# Nanobody mutations against a Pedobacter DUF4843 protein

The nanobody covers a set of strands and adjoining loops on a DUF4843 domain-containing protein from Pedobacter. This surface mixes serines and threonines with lysines and several hydrophobic side chains.

Target sequence: MNKLIYKIAVLLISVSLVSCEKGLMTFDNKNADVYFSDAGRNIPALAFDSTYVSFSYAPKTMDSIKNIVVAVTGGLVDHDREYLLEVSPLSTAISGIHYEALPGKFVIKKNKLLDTIKLKIKKTPDMKTESFIIQFNLLTNENFGNVFKTRKITGKTISTISTKVKFDDIIKKPALWNDAYWGTFSRTKLFFMCEFLEIDPKYLDTGSSIALAEFSVFGKIVKRRLDELKAAGTPVLEDNGSEMKMGASS

Starting nanobody: QVQLVESGGGSVQAGGSLRLSCAASGNTGSLFYMGWFRQAPGKEREGVAALDVDFDFAYYADSVKGRFTVSLDNAKNTVYLQMNSLKPEDTALYYCAAFEEVITDNIFDPDAVDYWGQGTQVTVSA

Co-folded model of the target and the binder:
């Protein structure tokens, strides 16, 4: 008698718990939503849904890590909760080639409100001529909704449930490049000059008139260094194998 | 609300080039993408090219890859379609399109487009 009553009571409690959990699964998105933390930043002007990673000013870098933080609303819970993250078919980046393969499973750990995805972007030769994109989408599941889909910031609408990462190694000719002193622009020459002169390539794009006067001096100093290396039997070469040369005015 | 105005259509012989323009006005800060669709007589409207406005990143239909280039002039809120090596099968009414939502899987779904232009005719003779 007592064992049967206990077994019936345990079964009834188990059925009630399952029904409650199913009810929560069908209605749970009201209390917990998933979003990208960068889009939900407290200061709206700092919120964003897209990131550009350029290798163009980092010639020795072989990879870059972009941390993508997923956040959830609601309170802490005492168990792990899976969330669904999709790599969009609109993405052009290839897993295993342009970035390290992501985990097969994404989890907000118990007693946490954040999960960090480490996107390891690998620098590849095709990035010198083409940009690649990866788009992440947050989908709903039994644990999380995505009701908070967009956010208006100053003059713009951003997504809270999609984030894009664009990356390349495309170099552009700096605005202050002077052909007369520096000769034909090349990526190899830019980096050789900037490393030798200990300058940030960015300054050649945004420099002042004082910086322009120094560019003549830079041309002459770099030419002297190229001549020294050639005399030492180690001429500096362009990517096509031709000798690197400065402009006629150097 | 966004308004789109196309220009640059016309007639050209096969192998020729045309450049379409689409000027956007109104609440353009709400847009995630701008692009081009086309509709030939008796056919359904199909995607041609689309641009992610924040990244200047482009998507192309397979039939136009390598021949067409989409670009954006942010200062003018104008998207361009440079059409090279035109073929008679490129003959169509070309529509500018704009998107107020992030597209997750098919950028060339016409039902995802929030704003359409009036269309500009492109005719390519053999």
């Amino acid at each position: 008698m007592n064992k049967l009553i206990y077994k019936i009571a345990v079964l009834l409690i188990s059925v009630s718990l399952v029904s409650c959990e199913k009810g929560l699964m069908t209605f749970d998105n009201k209390n917990a939503d998933v979003y990208f933390s960068d889009a939900g930043r407290n200061i709206p002007a700092l919120a964003f849904d897209s990131t550009y990673v350029s290798f163009s000013y980092a010639p020795k870098t072989m990879d870059s890590i972009k941390n993508i933080v997923v956040a959830v609303t609601g309170g802490l819970v005492d168990h792990d909760r899976e969330y669904l993250l999709e790599v969009s078919p609109l993405s052009t980046a290839i897993s295993g080639i342009h970035y390290e393969a992501l985990p097969g499973k994404f989890v907000i750990k118990k007693n946490k409100l954040l999960d960090t995805i480490k996107l390891k972007i690998k620098k590849t030769p095709d990035m010198k001529t083409e940009s690649f994109i990866i788009q992440f989408n947050l989908l709903t599941n039994e644990n999380f909704g995505n009701v908070f889909k967009t956010r208006k910031i100053t003059g713009k609408t951003i997504s809270t449930i999609s984030t894009k990462v664009k990356f390349d190694d495309i170099i552009k000719k700096p605005a202050l490049w002077n052909d007369a002193y520096w000769g034909t622009f090349s990526r190899t020459k830019l980096f050789f000059m900037c490393e030798f002169l200990e300058i940030d390539p960015k300054y050649l794009d945004t420099g002042s008139s004082i910086a322009l006067a120094e560019f003549s001096v830079f041309g002459k100093i770099v030419k002297r260094r190229l001549d020294e290396l050639k005399a030492a039997g180690t001429p500096v070469l362009e990517d096509n194998g031709s000798e690197m040369k400065m402009g006629a005015s150097s | 609300q966004v308004q789109l105005v196309e220009s640059g259509g016309g007639s050209v012989q096969a192998g020729g080039s045309l450049r379409l323009s689409c000027a956007a006005s109104g609440n353009t800060g709400s847009l995630f993408y701008m692009g081009w669709f086309r509709q030939a007589p008796g056919k359904e409207r199909e995607g041609v090219a689309a641009l992610d406005v924040d990244f200047d990143f482009a998507y192309y239909a397979d039939s136009v890859k390598g021949r067409f280039t989409v670009s954006l002039d942010n200062a003018k809120n104008t998207v361009y379609l440079q059409m090279n090596s035109l073929k008679p099968e490129d003959t169509a009414l070309y529509y500018c399109a704009a998107f107020e939502e992030v597209i997750t899987d098919n950028i060339f779904d016409p039902d995802a487009v929030d704003y359409w232009g009036q269309g500009t005719q492109v005719t390519v003779s053999a």

Numbering is sequential along each chain and follows no antibody scheme. All structures and binding effects here are computed, and none has been tested experimentally. Each step mutates the parent sequence, meaning the best nanobody so far.

## Phe57→Leu

Phe57 in CDR2 lies against target Thr92, Ser131, Phe132, Ile133 and Lys166. Leucine is strongly disfavored by the calculation. It reaches only Ile133, suggesting that the broad ring is needed to span this patch.

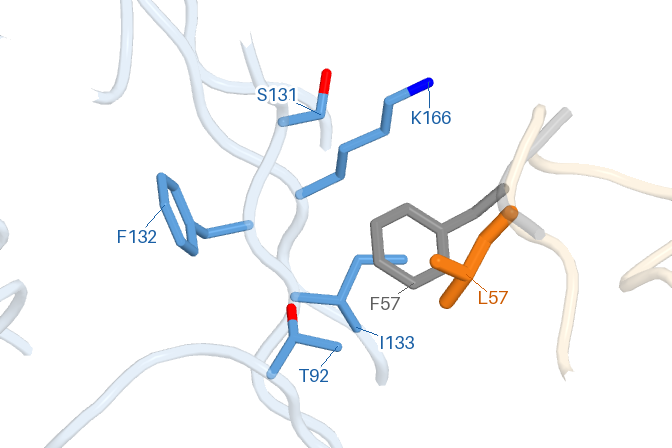
Phe57→Leu, with the old side chain gray, the new one orange, and target Thr92, Ser131, Phe132, Ile133 and Lys166 blue. Throughout, dashed lines are the polar contacts of just the one model drawn; the text counts only contacts that most of the models share.

## Ser30→Gly

Ser30 in CDR1 grazes target Thr157. The mutation is predicted to be neutral and is not kept. Glycine makes the same marginal contact, so the serine side chain probably contributes little, although binder Asp54 loses its salt bridge to target Lys156.

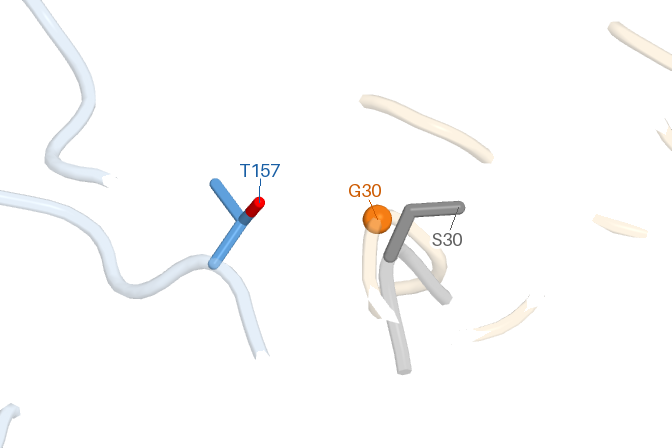
Ser30→Gly beside target Thr157.

## Phe55→Trp/Phe57→Asn

Phe55 in CDR2 contacts target Ser50, Thr51, Tyr52, Ile133, Lys164 and Lys166, next to the patch under binder Phe57. Predicted affinity is much lower. Tryptophan loses Ile133 and Lys164, while asparagine retains only Ile133. Removing the ring at 57 could explain much of this, leaving the tryptophan's share uncertain.

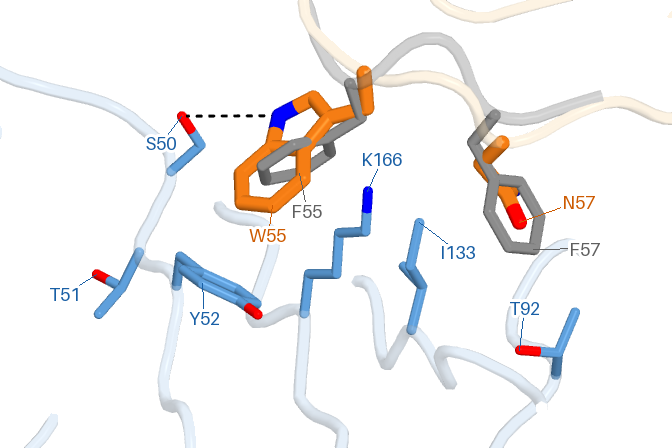
Phe55→Trp/Phe57→Asn, with the old binder overlaid on the new pose, near target Ser50, Tyr52, Thr92, Ile133 and Lys166.

## Phe32→Asp

Phe32 in CDR1 rests along the target strand at Thr157, Ile158 and Ser159. Aspartate is predicted to be deleterious. It trades that packing for a salt bridge with target Lys164, and the backbone hydrogen bond between binder Gly29 and target Thr157 disappears. The charge pair apparently cannot replace the hold on the strand.

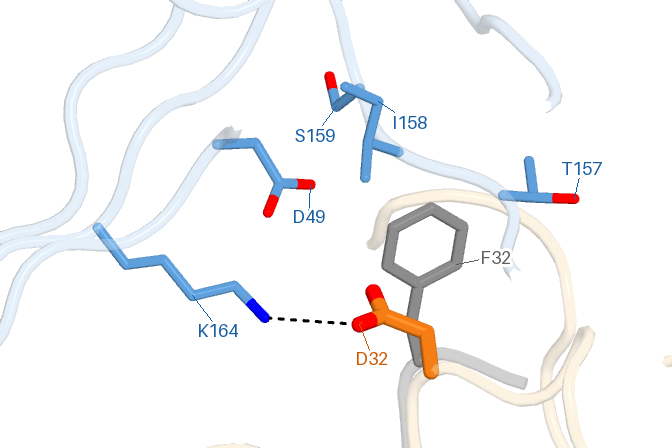
Phe32→Asp with target Thr157, Ile158, Ser159 and Lys164.

## Val102→Ile/Ile103→Val

In CDR3, Val102 touches target Ser162, while Ile103 meets target Leu90 and hydrogen-bonds through its backbone to target Gln135. The calculation favors the pair, which enters the parent sequence. Both positions keep their partners, and binder Phe55 loses its backbone bond to target Lys166. Redistributing bulk may improve the fit, but the contacts do not explain the gain, and neither mutation is tested alone.

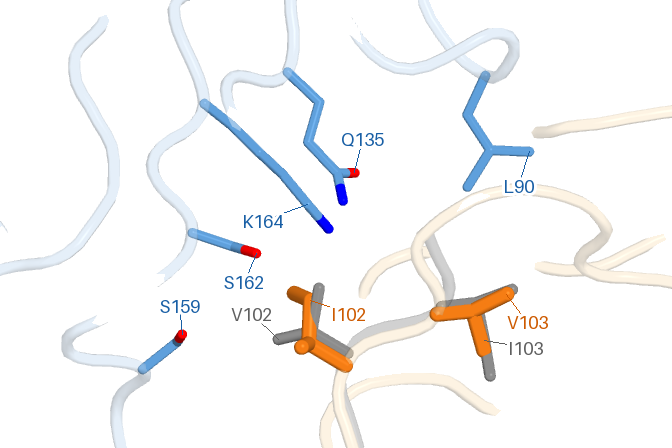
Val102→Ile/Ile103→Val with target Leu90, Gln135, Ser159, Ser162 and Lys164.

## Gly29→Asp/Asp56→Glu

Gly29 and Asp56 make backbone hydrogen bonds to target Thr157 and Lys166, respectively. Predicted affinity is lower with these mutations. Asp29 keeps its bond and adds contact with target Gly155, but Glu56 has no stable partner. Either that loss or reduced flexibility at 29 could be responsible.

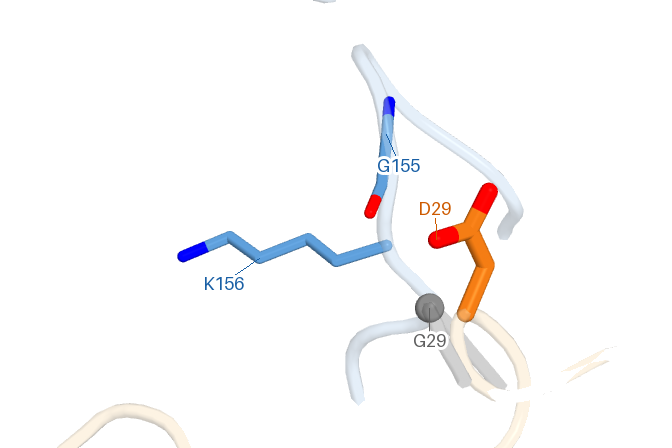
Gly29→Asp near target Gly155 and Lys156.

## Asn106→Tyr/Ile107→Trp

In CDR3, Asn106 brushes target Leu90 and Ile107 sits against it. The combination is predicted to be strongly deleterious. Trp107 still meets Leu90, Tyr106 makes no lasting contact, and binder Tyr33 loses its hydrogen bond and packing with target Lys164. The larger rings may disturb how the loops sit together.

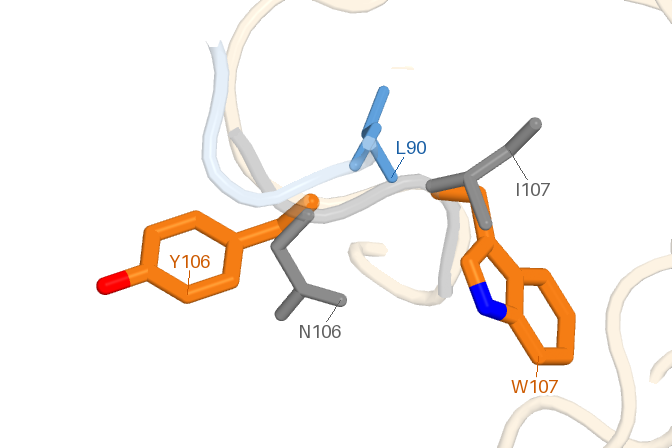
Asn106→Tyr/Ile107→Trp around target Leu90.

## Tyr33→His/Phe55→Tyr

Tyr33 in CDR1 lies against target Lys164 and hydrogen-bonds to it, while Phe55 spans target Ser50, Thr51, Ile133, Lys164 and Lys166. The calculation strongly disfavors this pair. His33 scarcely reaches Lys164. Tyr55 gains hydrogen bonds to target Ser50 and the Thr51 and Tyr52 backbone, but leaves Ile133 and the lysines. The new polar contacts seem insufficient to offset these losses.

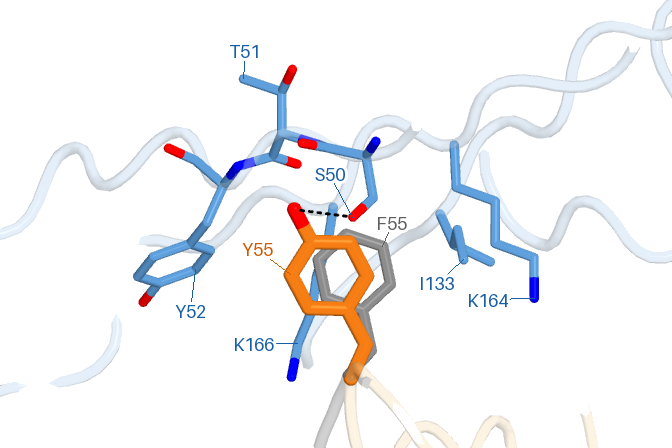
Phe55→Tyr with target Ser50, Thr51, Tyr52, Ile133, Lys164 and Lys166.

## Phe32→Leu/Ile102→Val

In this parent sequence, Phe32 covers target Thr150 and Thr157 through Ser159, and Ile102 touches target Ser162. Together the mutations lower predicted affinity. Leu32 only skims Thr157, Val102 shifts to Ser159, and binder Gly29 loses its backbone bond. The resemblance to Phe32→Asp points to the missing ring, though the reversion at 102 may contribute.

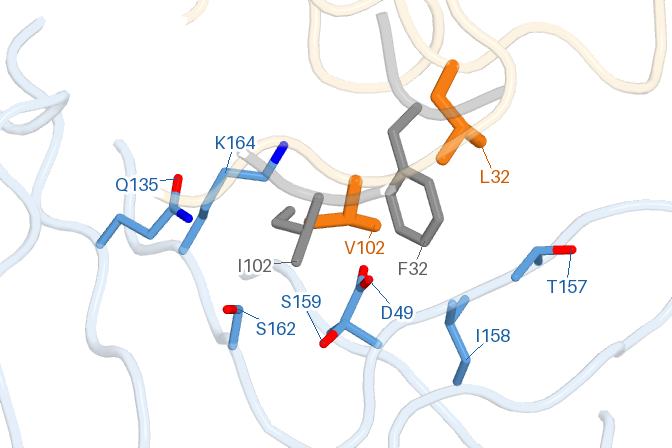
Phe32→Leu/Ile102→Val with target Thr157, Ile158, Ser159 and Ser162.

## Phe32→Asn

Here a neutral amide replaces the ring lying along target Thr157 through Ser159. The change is disfavored by the calculation. Asn32 finds no consistent partner, binder Gly29 again loses its bond, and binder Ile102 moves to target Thr150 and Thr157. Every replacement at 32 breaks that backbone bond, suggesting that phenylalanine holds CDR1 against the strand.

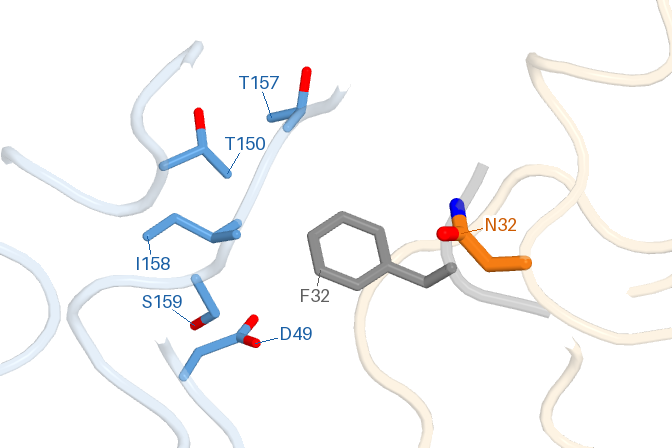
Phe32→Asn near target Thr150, Thr157, Ile158 and Ser159.

## Phe55→Tyr/Asp105→Val

Phe55 sits among target Ser50, Thr51, Ile133, Lys164 and Lys166, and Asp105 in CDR3 leans on target Pro89. Predicted affinity falls sharply. Both replacements preserve that packing, and Tyr55 adds hydrogen bonds to the target backbone at Thr51 and Lys164. However, binder Asp56 and Phe57 lose contact with target Lys166. They also do so in the other Tyr55 variant, so the hydroxyl may displace CDR2, but neither step isolates it.

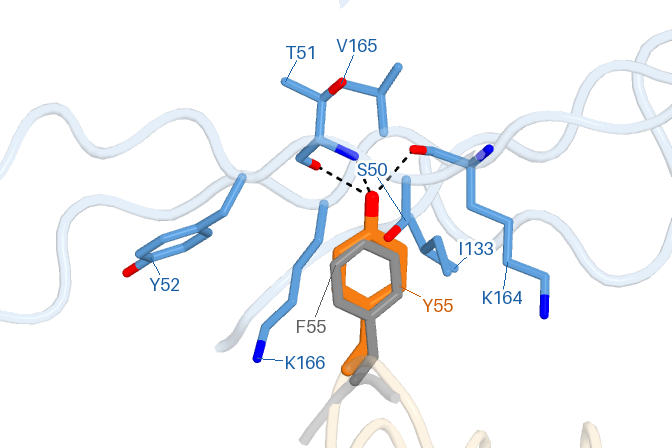
Phe55→Tyr among target Ser50, Thr51, Ile133, Lys164 and Lys166.

## Tyr33→Phe/Asn106→Gly

Tyr33 hydrogen-bonds to target Lys164, and Asn106 lies at the fringe of target Leu90. This pair is predicted to be highly deleterious. Phe33, lacking the hydroxyl, contacts Leu90 instead of the lysine, and Gly106 has no persistent contact. The lost bond and a looser CDR3 are both plausible causes.

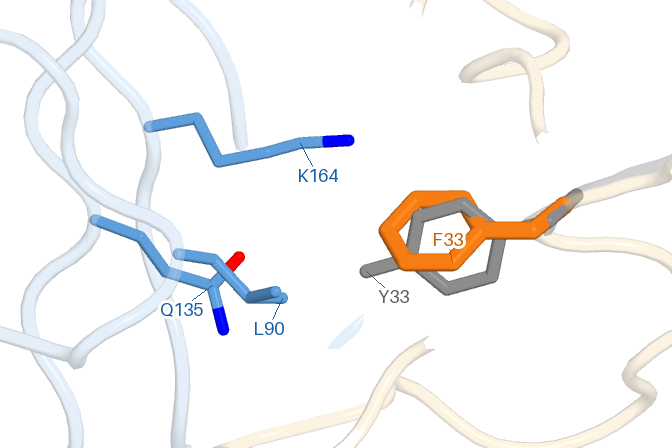
Tyr33→Phe with target Leu90, Gln135 and Lys164.

## Thr104→Val

Thr104 in CDR3 bonds through its backbone to target Ser88 and Asn137, and rests against the latter. With valine, predicted affinity is lower. These contacts survive, but binder Tyr33 disengages from target Lys164 and binder Asp56 from target Lys166. Because valine is nearly the same shape, the threonine hydroxyl may help position the loops.

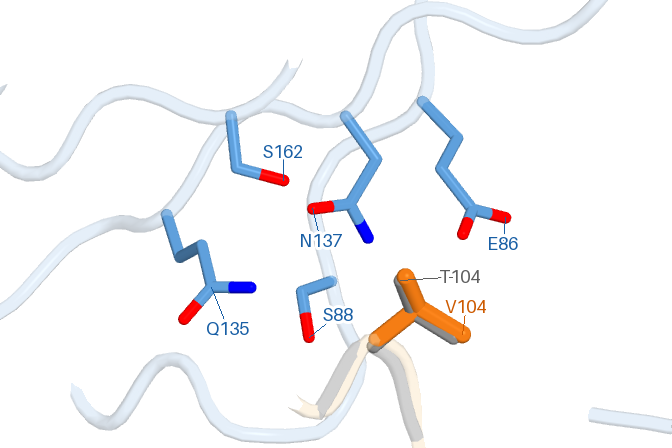
Thr104→Val near target Glu86, Ser88, Gln135 and Asn137.

## Asn106→Met

Asn106 makes only glancing contact with target Leu90. The calculation heavily disfavors methionine. Its own contact is just as slight, yet binder Tyr33 again loses its hold on target Lys164. Direct contacts at 106 do not explain the result, but a role for asparagine in shaping CDR3 would fit all the variants there.

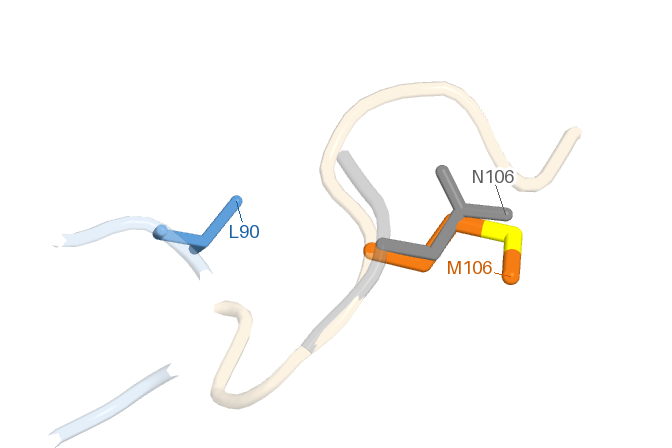
Asn106→Met beside target Leu90.

## Phe55→Leu

The Phe55 ring touches target Ser50, Thr51, Ile133, Lys164 and Lys166. Leucine is predicted to be beneficial and joins the parent sequence. It gives up Thr51 and Ile133 but keeps the rest, and its backbone bonds to Lys166 as binder Asp56 lets go. Binder Ile102 now also reaches Lys164. A smaller nonpolar side chain may let the loops settle better around the lysines.

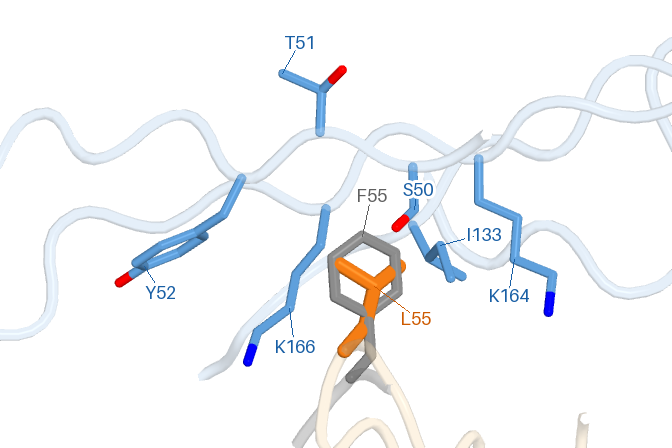
Phe55→Leu with target Ser50, Thr51, Ile133, Lys164 and Lys166.

## Tyr33→Trp/Thr104→Ile

Tyr33 engages target Lys164, while Thr104 bonds to target Ser88 and Asn137. The calculation disfavors the double mutation. Trp33 only grazes target Gln135 and Lys164, Ile104 still touches Asn137 but loses its bond to it, and binder Ile102 leaves Lys164. Both mutations remove a hydroxyl and add bulk, so either could carry the cost.

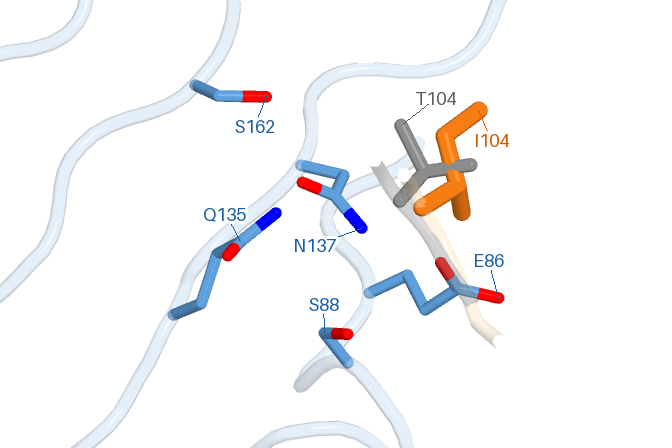
Thr104→Ile near target Glu86, Ser88, Gln135 and Asn137.

## The resulting design and the target's preferences

The best design overall carries Phe55→Leu/Val102→Ile/Ile103→Val. Its predicted affinity is higher than that of the starting nanobody, and its interface is modeled with confidence.

Final sequence: QVQLVESGGGSVQAGGSLRLSCAASGNTGSLFYMGWFRQAPGKEREGVAALDVDLDFAYYADSVKGRFTVSLDNAKNTVYLQMNSLKPEDTALYYCAAFEEIVTDNIFDPDAVDYWGQGTQVTVSA

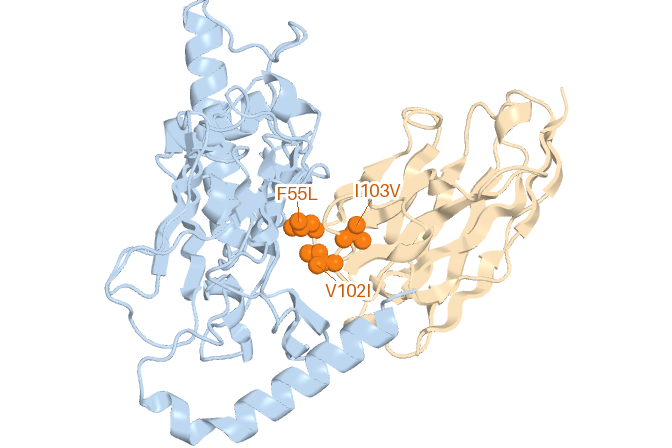
The final complex, with the target pale blue, the binder pale orange and the mutated side chains as orange spheres.

The predictions favor phenylalanine at binder position 57, over target Thr92, Ser131 through Ile133 and Lys166, and at position 32, along target Thr157 through Ser159. Leucine is disfavored at 57 but preferred at 55, so the value of a ring depends on the patch beneath it. Around target Lys164, the favored arrangement combines a hydrogen bond from binder Tyr33, a salt bridge from binder Asp52 (never varied), and nonpolar contact from binder Leu55 and Ile102.

In CDR3, the predictions favor Ile102 paired with Val103, and retention of the polar Thr104 and Asn106. Binder Val103, Ile107 and Tyr59 cover target Leu90. The calculations argue against shrinking 32 or 57 and against making 104 or 106 hydrophobic. Replacing Tyr33 or enlarging 55 also looks unfavorable, though that evidence comes only from paired mutations. In these models, a new hydrogen bond or salt bridge does not make up for lost packing.